# Fitting a minibinder to a bacterial protein phosphatase

The surface this binder covered was a patchwork of helix, strand and loop, with nonpolar side chains lying among polar and charged ones. It belonged to a protein phosphatase from unclassified Betaproteobacteria.

The target, possibly a single domain of that protein: MRNDPSHTTRKETRLDWITREIAIGNCDDAVRLDGLRNAGIAGILSLTGWPNSANNIHGIDWRCVELIDGEGNDVIRLQQAVWHLHELVTTRGTVLVHCMEGVSRSPLVVASYLADTAGRAFDDCLREVAQSRGRLNIQPGLLDLRRAYEAAIQPHERISELALRSALPLASE

The starting minibinder, 75 residues long: PSPEELKSPDLTNEEKAEVIVDAAKDGASDEEIKAYIRAIKDNLEAMKVAFFNVKKEVEDGEEKAELFKEVAEEP

Predicted structure:
Amino acid sequence: MRNDPSHTTRKETRLDWITREIAIGNCDDAVRLDGLRNAGIAGILSLTGWPNSANNIHGIDWRCVELIDGEGNDVIRLQQAVWHLHELVTTRGTVLVHCMEGVSRSPLVVASYLADTAGRAFDDCLREVAQSRGRLNIQPGLLDLRRAYEAAIQPHERISELALRSALPLASE
Amino acid sequence: PSPEELKSPDLTNEEKAEVIVDAAKDGASDEEIKAYIRAIKDNLEAMKVAFFNVKKEVEDGEEKAELFKEVAEEP
Repeated sequence: MRNDPSHTTRKETRLDWITREIAIGNCDDAVRLDGLRNAGIAGILSLTGWPNSANNIHGIDWRCVELIDGEGNDVIRLQQAVWHLHELVTTRGTVLVHCMEGVSRSPLVVASYLADTAGRAFDDCLREVAQSRGRLNIQPGLLDLRRAYEAAIQPHERISELALRSALPLASE
Repeated sequence: PSPEELKSPDLTNEEKAEVIVDAAKDGASDEEIKAYIRAIKDNLEAMKVAFFNVKKEVEDGEEKAELFKEVAEEP
């Protein structure tokens, strides 16, 4: 048996760290739990959905807020995603945010989190995400979602437990 | 393989997920696919692998992935 300090499973990992606390990845990254633990990930926010309660799987706190990759999302869903990311960062420290490809829904949510927690312009935060994740392919309907969210949710109402009270039964049961 | 065989500890989560993905690709009925999903529903890691692999690898994967939600909502 060969003990190789280079980790053989990492060549398929596509995590890009946006901050010291937040990485973006795809759906394949999200199921490689040993690799995620070795990378220091203690929480996962999945944007691809699955009827779940929050679960601790191999020491990782999994939460899901499903977003449609395009038009049709309620602004409350973005609010919920940002709130859960905030909660995971504050309680677990290091968090993977993922969707199927990691180029649309995940960048939207991470940029929204950075904007809402620091009072920064969303477009500046999105450019920061793009610098670390590389090329993004955010669906125009998700950019429309952010604009609608900004119009409907005032800055002092962002990062708020009120998002939990509006959760749809499919997502929160 | 039968749905009960997916409970075997000798199969990896990836192997369990592959049975479900192959069934969906091969045109199994929704009830056949759900029987496989029910067999692994208590194995959350296998469920997540199967769910994402169906969405990624199956032509109508978003629609077939709804079967996972249907099983999760069963009484």

Every structure and every change in binding was computed, and none was checked by experiment.

At the outset, the binder's helix 4 lay across target residues including V31, W50, I57 and M100, while helix 5 reached the target's W50, P51 and E66. Each candidate was made by mutating the working design, the best one so far.

## 1. Positions 44 and 52

With L44→Q and F52→Q, the candidate came out far behind in the prediction. On helix 4, L44 had rested against the target's N55 and I57, and F52 against its C27, V31, W62 and H98. No reliable complex emerged, perhaps because polar amides were poor substitutes for two oily side chains.

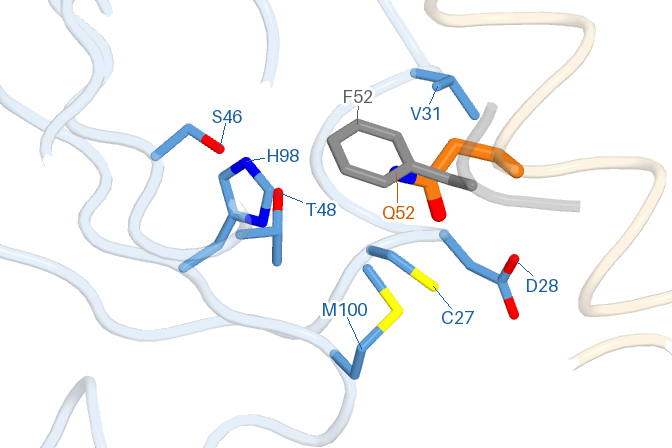
F52→Q near target C27, V31 and H98, with the old side chain gray, the new one orange and target residues blue. Each close-up shows one of several predicted models, with close polar atoms joined by dashes; the text counts only contacts that most of the models share.

## 2. Positions 49 and 55

V49→I and K55→R left predicted affinity about level, and neither was kept. Isoleucine still touched target V31. Arginine retained target M100 and hydrogen-bonded to the backbone of target T48, but also approached the target's R105, where repulsion may have offset any gain.

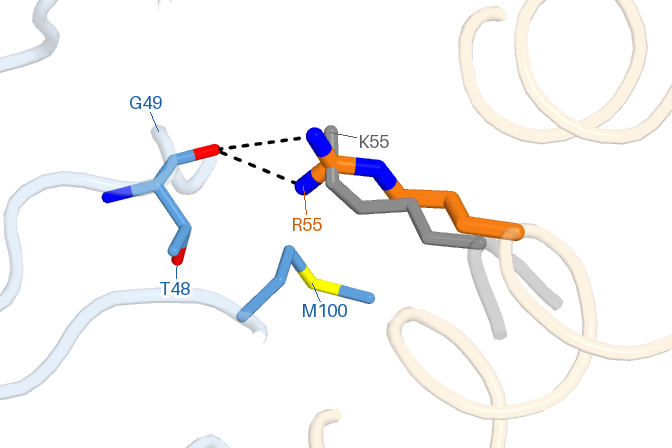
K55→R beside target T48, G49 and M100.

## 3. Positions 48 and 68

K48→M with F68→P was strongly disfavored by the calculation. K48 had leaned on the target's I57 and W62, and F68 on its W50, but now the binder's placement was uncertain. Proline lacks a backbone NH and may have disrupted helix 5.

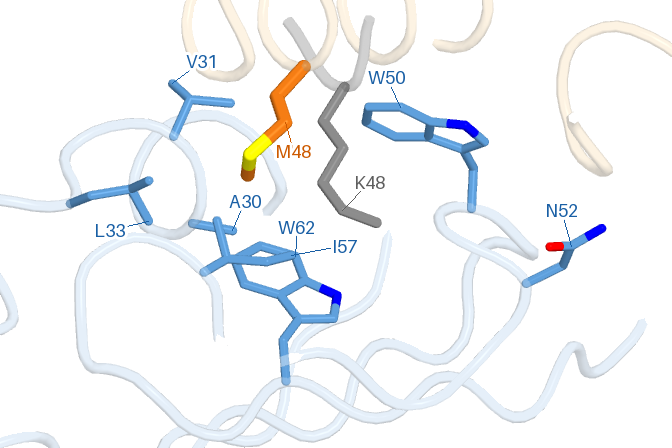
K48→M among target V31, L33, I57 and W62.

## 4. Positions 44, 51, 68 and 69

L44→I, F51→M, F68→W and K69→L made the candidate much less likely to bind, by the model. Both phenylalanines had touched target W50, and K69 had formed a salt bridge with target E66, which leucine could not supply. Without a dependable structure, the cause stayed unresolved.

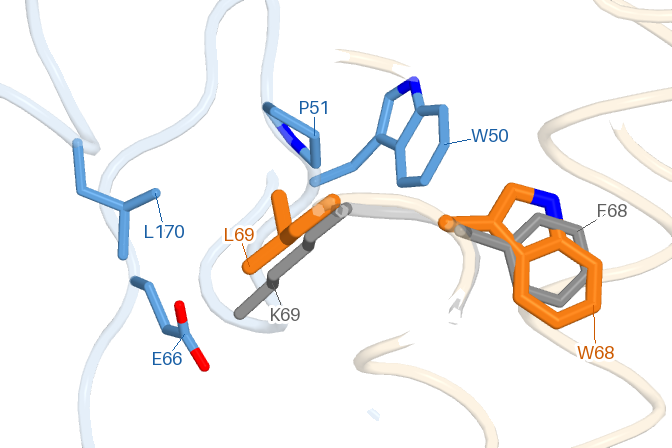
K69→L and F68→W, overlaid on the earlier pose, near target W50, P51 and E66.

## 5. Positions 47, 48, 55 and 68

After M47→R, K48→S, K55→W and F68→P, predicted affinity decreased sharply. The original residues had covered the target's W50, I57, W62 and M100, and no convincing arrangement replaced theirs. Proline in helix 5 was again a suspect, though it was never tried alone.

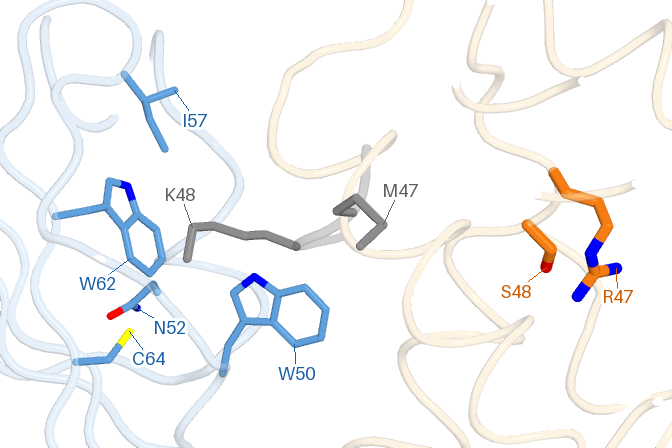
K48→S and M47→R, overlaid on the earlier pose, near target W50, I57 and W62.

## 6. Positions 44 and 56

The candidate carrying L44→M and K56→N finished far behind in the prediction, so the starting sequence remained the working design. The model could not settle on a complex. Neutral asparagine could not reproduce K56's salt bridge with target D28, which plausibly contributed.

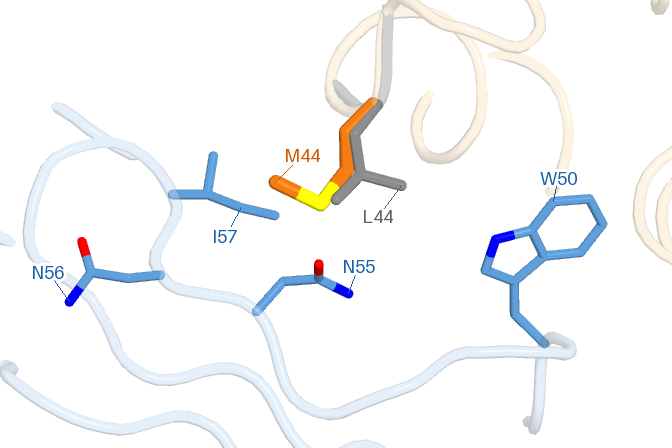
L44→M, overlaid on the earlier pose, beside target N55 and I57.

## 7. Positions 14 and 48

E14→D and K48→L were strongly favored by the calculation, and both entered the working design. The binder shifted, and position 48 traded the target's I57 and W62 for its V31 and P51. Binder F52 gained target M100 and binder K69 gained target W50, while binder F51 left target G49.

Leucine probably suited this nonpolar patch better than a charged lysine. Position 14, on helix 2, had no steady contact in this comparison, but its contribution was not separated out.

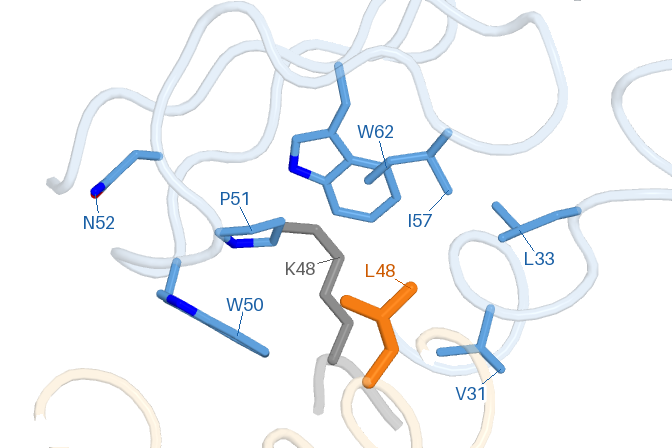
K48→L among target V31, P51, I57 and W62.

## 8. Positions 48, 52, 56 and 73

L48→R, F52→M, K56→A and E73→V brought a large decrease in predicted affinity. They put a charge where leucine had met target V31 and P51, removed the ring beside target H98, and took away the partner of target D28. Any of these could explain why no trustworthy complex appeared. Binder E73 had only grazed target N52.

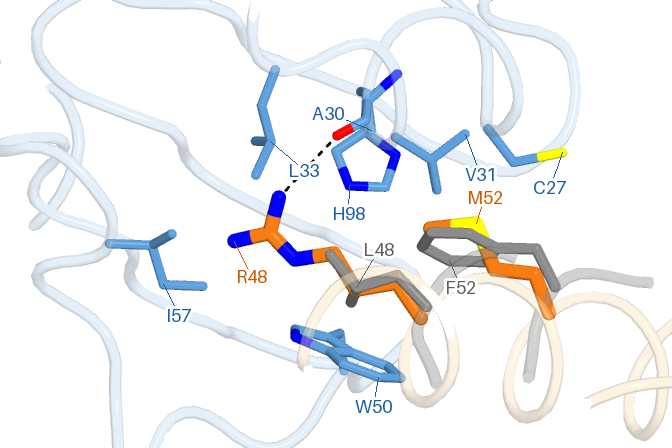
F52→M and L48→R near target C27, V31 and H98.

## 9. Positions 44, 51, 52 and 68

With L44→Q, F51→Q, F52→W and F68→I, binding became far less likely, by the model. The candidate had no well-defined placement. Glutamines may have served poorly against the target's I57 and W50, and tryptophan may have been too bulky for the pocket lined by its C27, V31, T48, H98 and M100.

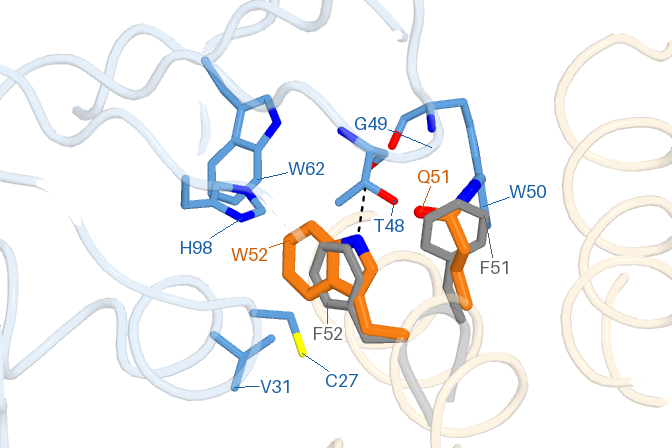
F52→W and F51→Q near target V31, T48, W50 and H98.

## 10. Positions 44 and 56

L44→V together with K56→I came out behind in the prediction. Valine kept the target's I57 and added its H58, while isoleucine lay against target M100 in place of the salt bridge to target D28. The new nonpolar contact may have been worth less than the charge pair.

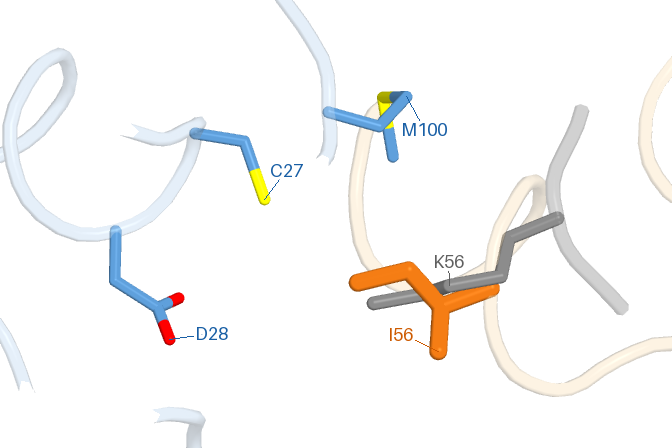
K56→I beside target C27, D28 and M100.

## 11. Positions 45 and 52

E45→T and F52→L were disfavored by the calculation. Threonine removed a like-charge encounter with target D34, but also a hydrogen bond to target H58. Leucine no longer reached target M100, and as the binder shifted, its L48 moved from target P51 to I57. A less completely filled pocket was one possible cause.

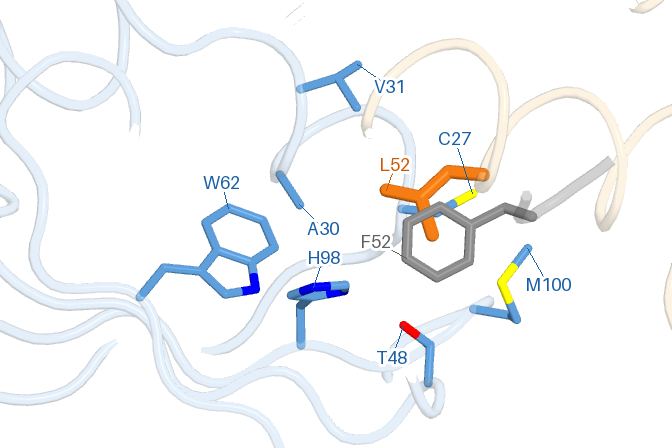
F52→L among target C27, V31, H98 and M100.

## 12. Positions 48, 68, 69 and 73

Following L48→Q, F68→K, K69→R and E73→A, predicted affinity decreased steeply. The modelled complex was too uncertain to read. Polar groups had replaced a leucine that met the target's V31 and P51 and a phenylalanine that brushed its W50, probably a poor exchange on such a surface.

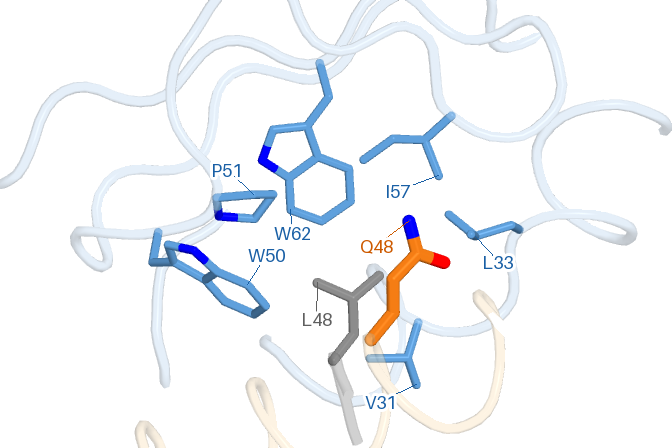
L48→Q, overlaid on the earlier pose, near target V31, L33 and P51.

## 13. Positions 44 and 49

L44→P and V49→I came out ahead in the prediction and were carried forward. Proline only skimmed target I57, where leucine had rested, and isoleucine kept target V31. Binder E45 no longer sat close to target D34, which may have eased repulsion.

Proline is often tolerated near the beginning of a helix. V49→I had appeared in candidate 2 without a net gain, but with another partner, so neither mutation could take sole credit.

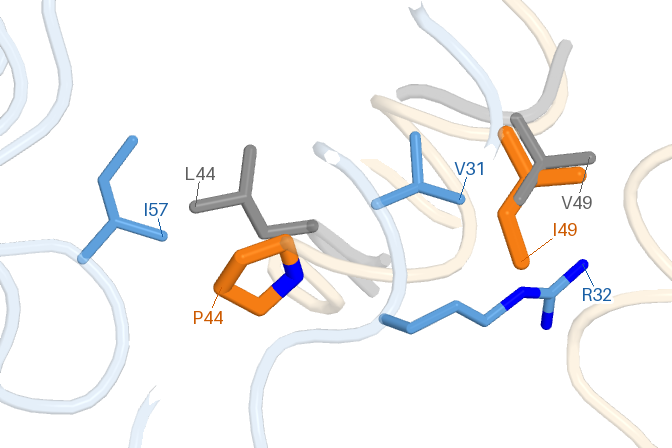
V49→I and L44→P beside target V31, R32 and I57.

## 14. Positions 5, 51, 52 and 62

With E5→A, F51→Y, F52→Y and E62→D, predicted affinity increased, and this became the working design. Y52 preserved phenylalanine's pocket contacts and added hydrogen bonds to the target's S46, T48 and W50 backbone. Y51 stayed against target W50, while positions 5 and 62 made no lasting contact. Satisfying the pocket's polar groups seemed the likeliest explanation, although the four mutations were only tested together.

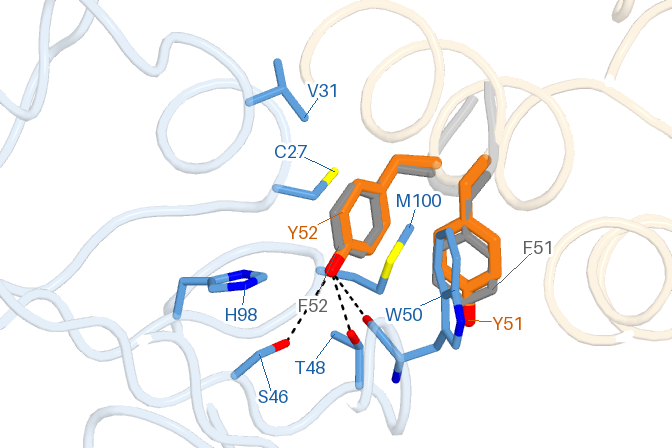
F52→Y and F51→Y near target S46, T48, W50 and H98.

## 15. Positions 49 and 69

I49→M plus K69→Y was heavily disfavored by the calculation. Each position kept its partner, target V31 and W50 respectively, but binder K56 lost target C27 and binder F68 lost target W50. These modest changes did not fully explain so large a setback.

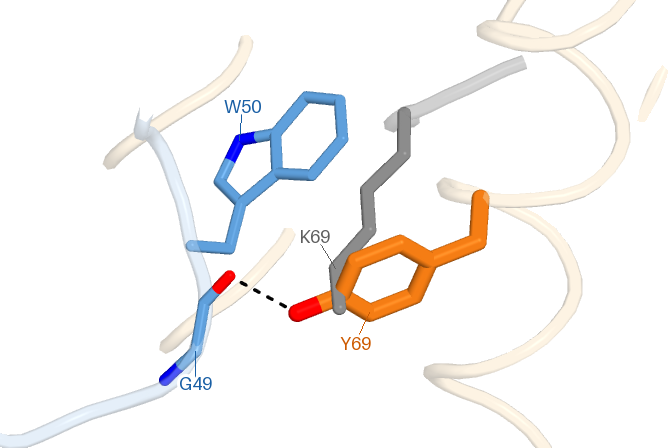
K69→Y beside target G49 and W50.

## 16. Positions 45 and 49

E45→D and I49→M gave a candidate much less likely to bind, by the model. Where glutamate had made only glancing contacts, aspartate hydrogen-bonded to target H58, and binder Y51 gained a hydrogen bond to the backbone of target T48. Methionine, however, scarcely reached target V31. Its presence here and in candidate 15 suggested that a flexible chain suited position 49 less than branched isoleucine did.

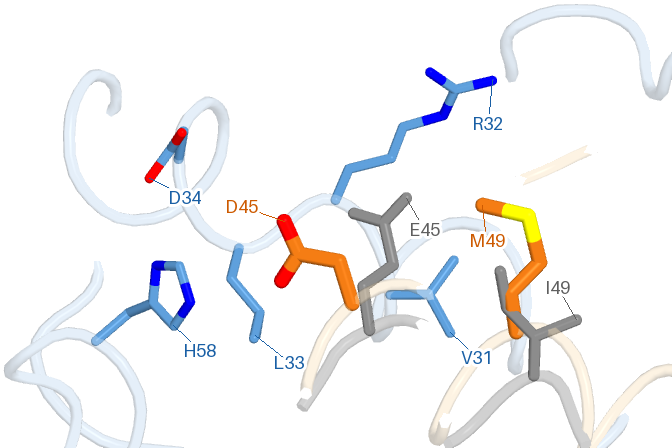
E45→D and I49→M near target V31, D34 and H58.

## 17. Positions 44, 48, 55 and 69

P44→I, L48→Y, K55→W and K69→V fell far behind in the prediction. Tyrosine hydrogen-bonded to the backbone of target A30 but gave up target P51, and tryptophan added target T48. The binder shifted: its D14 lost a salt bridge it had by then formed with target R32, and its K56 left target M100. The larger rings may have pushed it out of position.

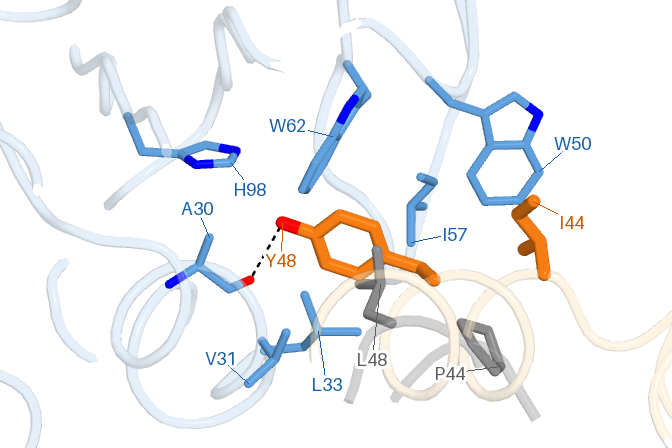
L48→Y and P44→I near target A30, V31, I57 and W62.

## The resulting design and its lessons

Candidate 14 was the best overall, far ahead of the start in the prediction and with a confidently modelled interface. It carried E5→A, E14→D, L44→P, K48→L, V49→I, F51→Y, F52→Y and E62→D.

Its sequence: PSPEALKSPDLTNDEKAEVIVDAAKDGASDEEIKAYIRAIKDNPEAMLIAYYNVKKEVEDGDEKAELFKEVAEEP

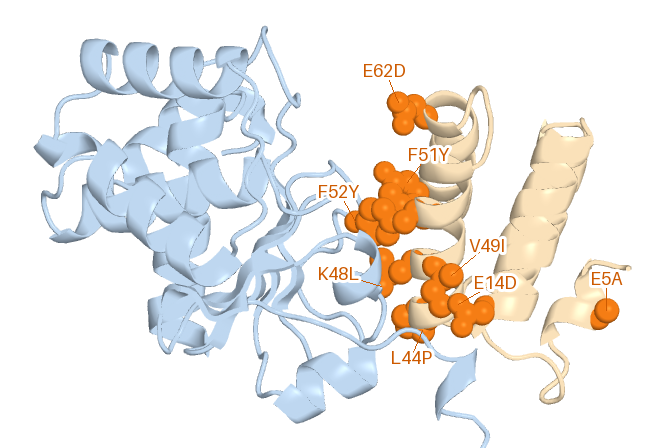
The whole final complex, with the target pale blue, the binder pale orange and side chains that differ from the start as orange spheres.

The predictions favored an interface centered on binder helix 4. Position 52 did best with tyrosine, whose ring lay among the target's C27, V31, H98 and M100 while its hydroxyl could bond to the polar lining. Position 48 suited leucine against target V31, L33, P51 and W62, position 49 a branched aliphatic residue on target V31, and position 44 a compact proline beside target I57.

Around that center, binder M47, Y51, F68 and K69 enclosed target W50, and binder K55 lay on target M100. Complementary charges completed the site, pairing binder K56 with target D28 and binder D14 with target R32.

Since mutations always came in groups, the warnings remained inferences. The calculation disfavored candidates with polar or bulky residues at 48, anything tried besides phenylalanine or tyrosine at 52, methionine at 49, proline at 68, or a neutral residue at 56. Extra hydrogen bonds were no guarantee of progress: the predictions favored them where the existing nonpolar fit and charge pairs were preserved.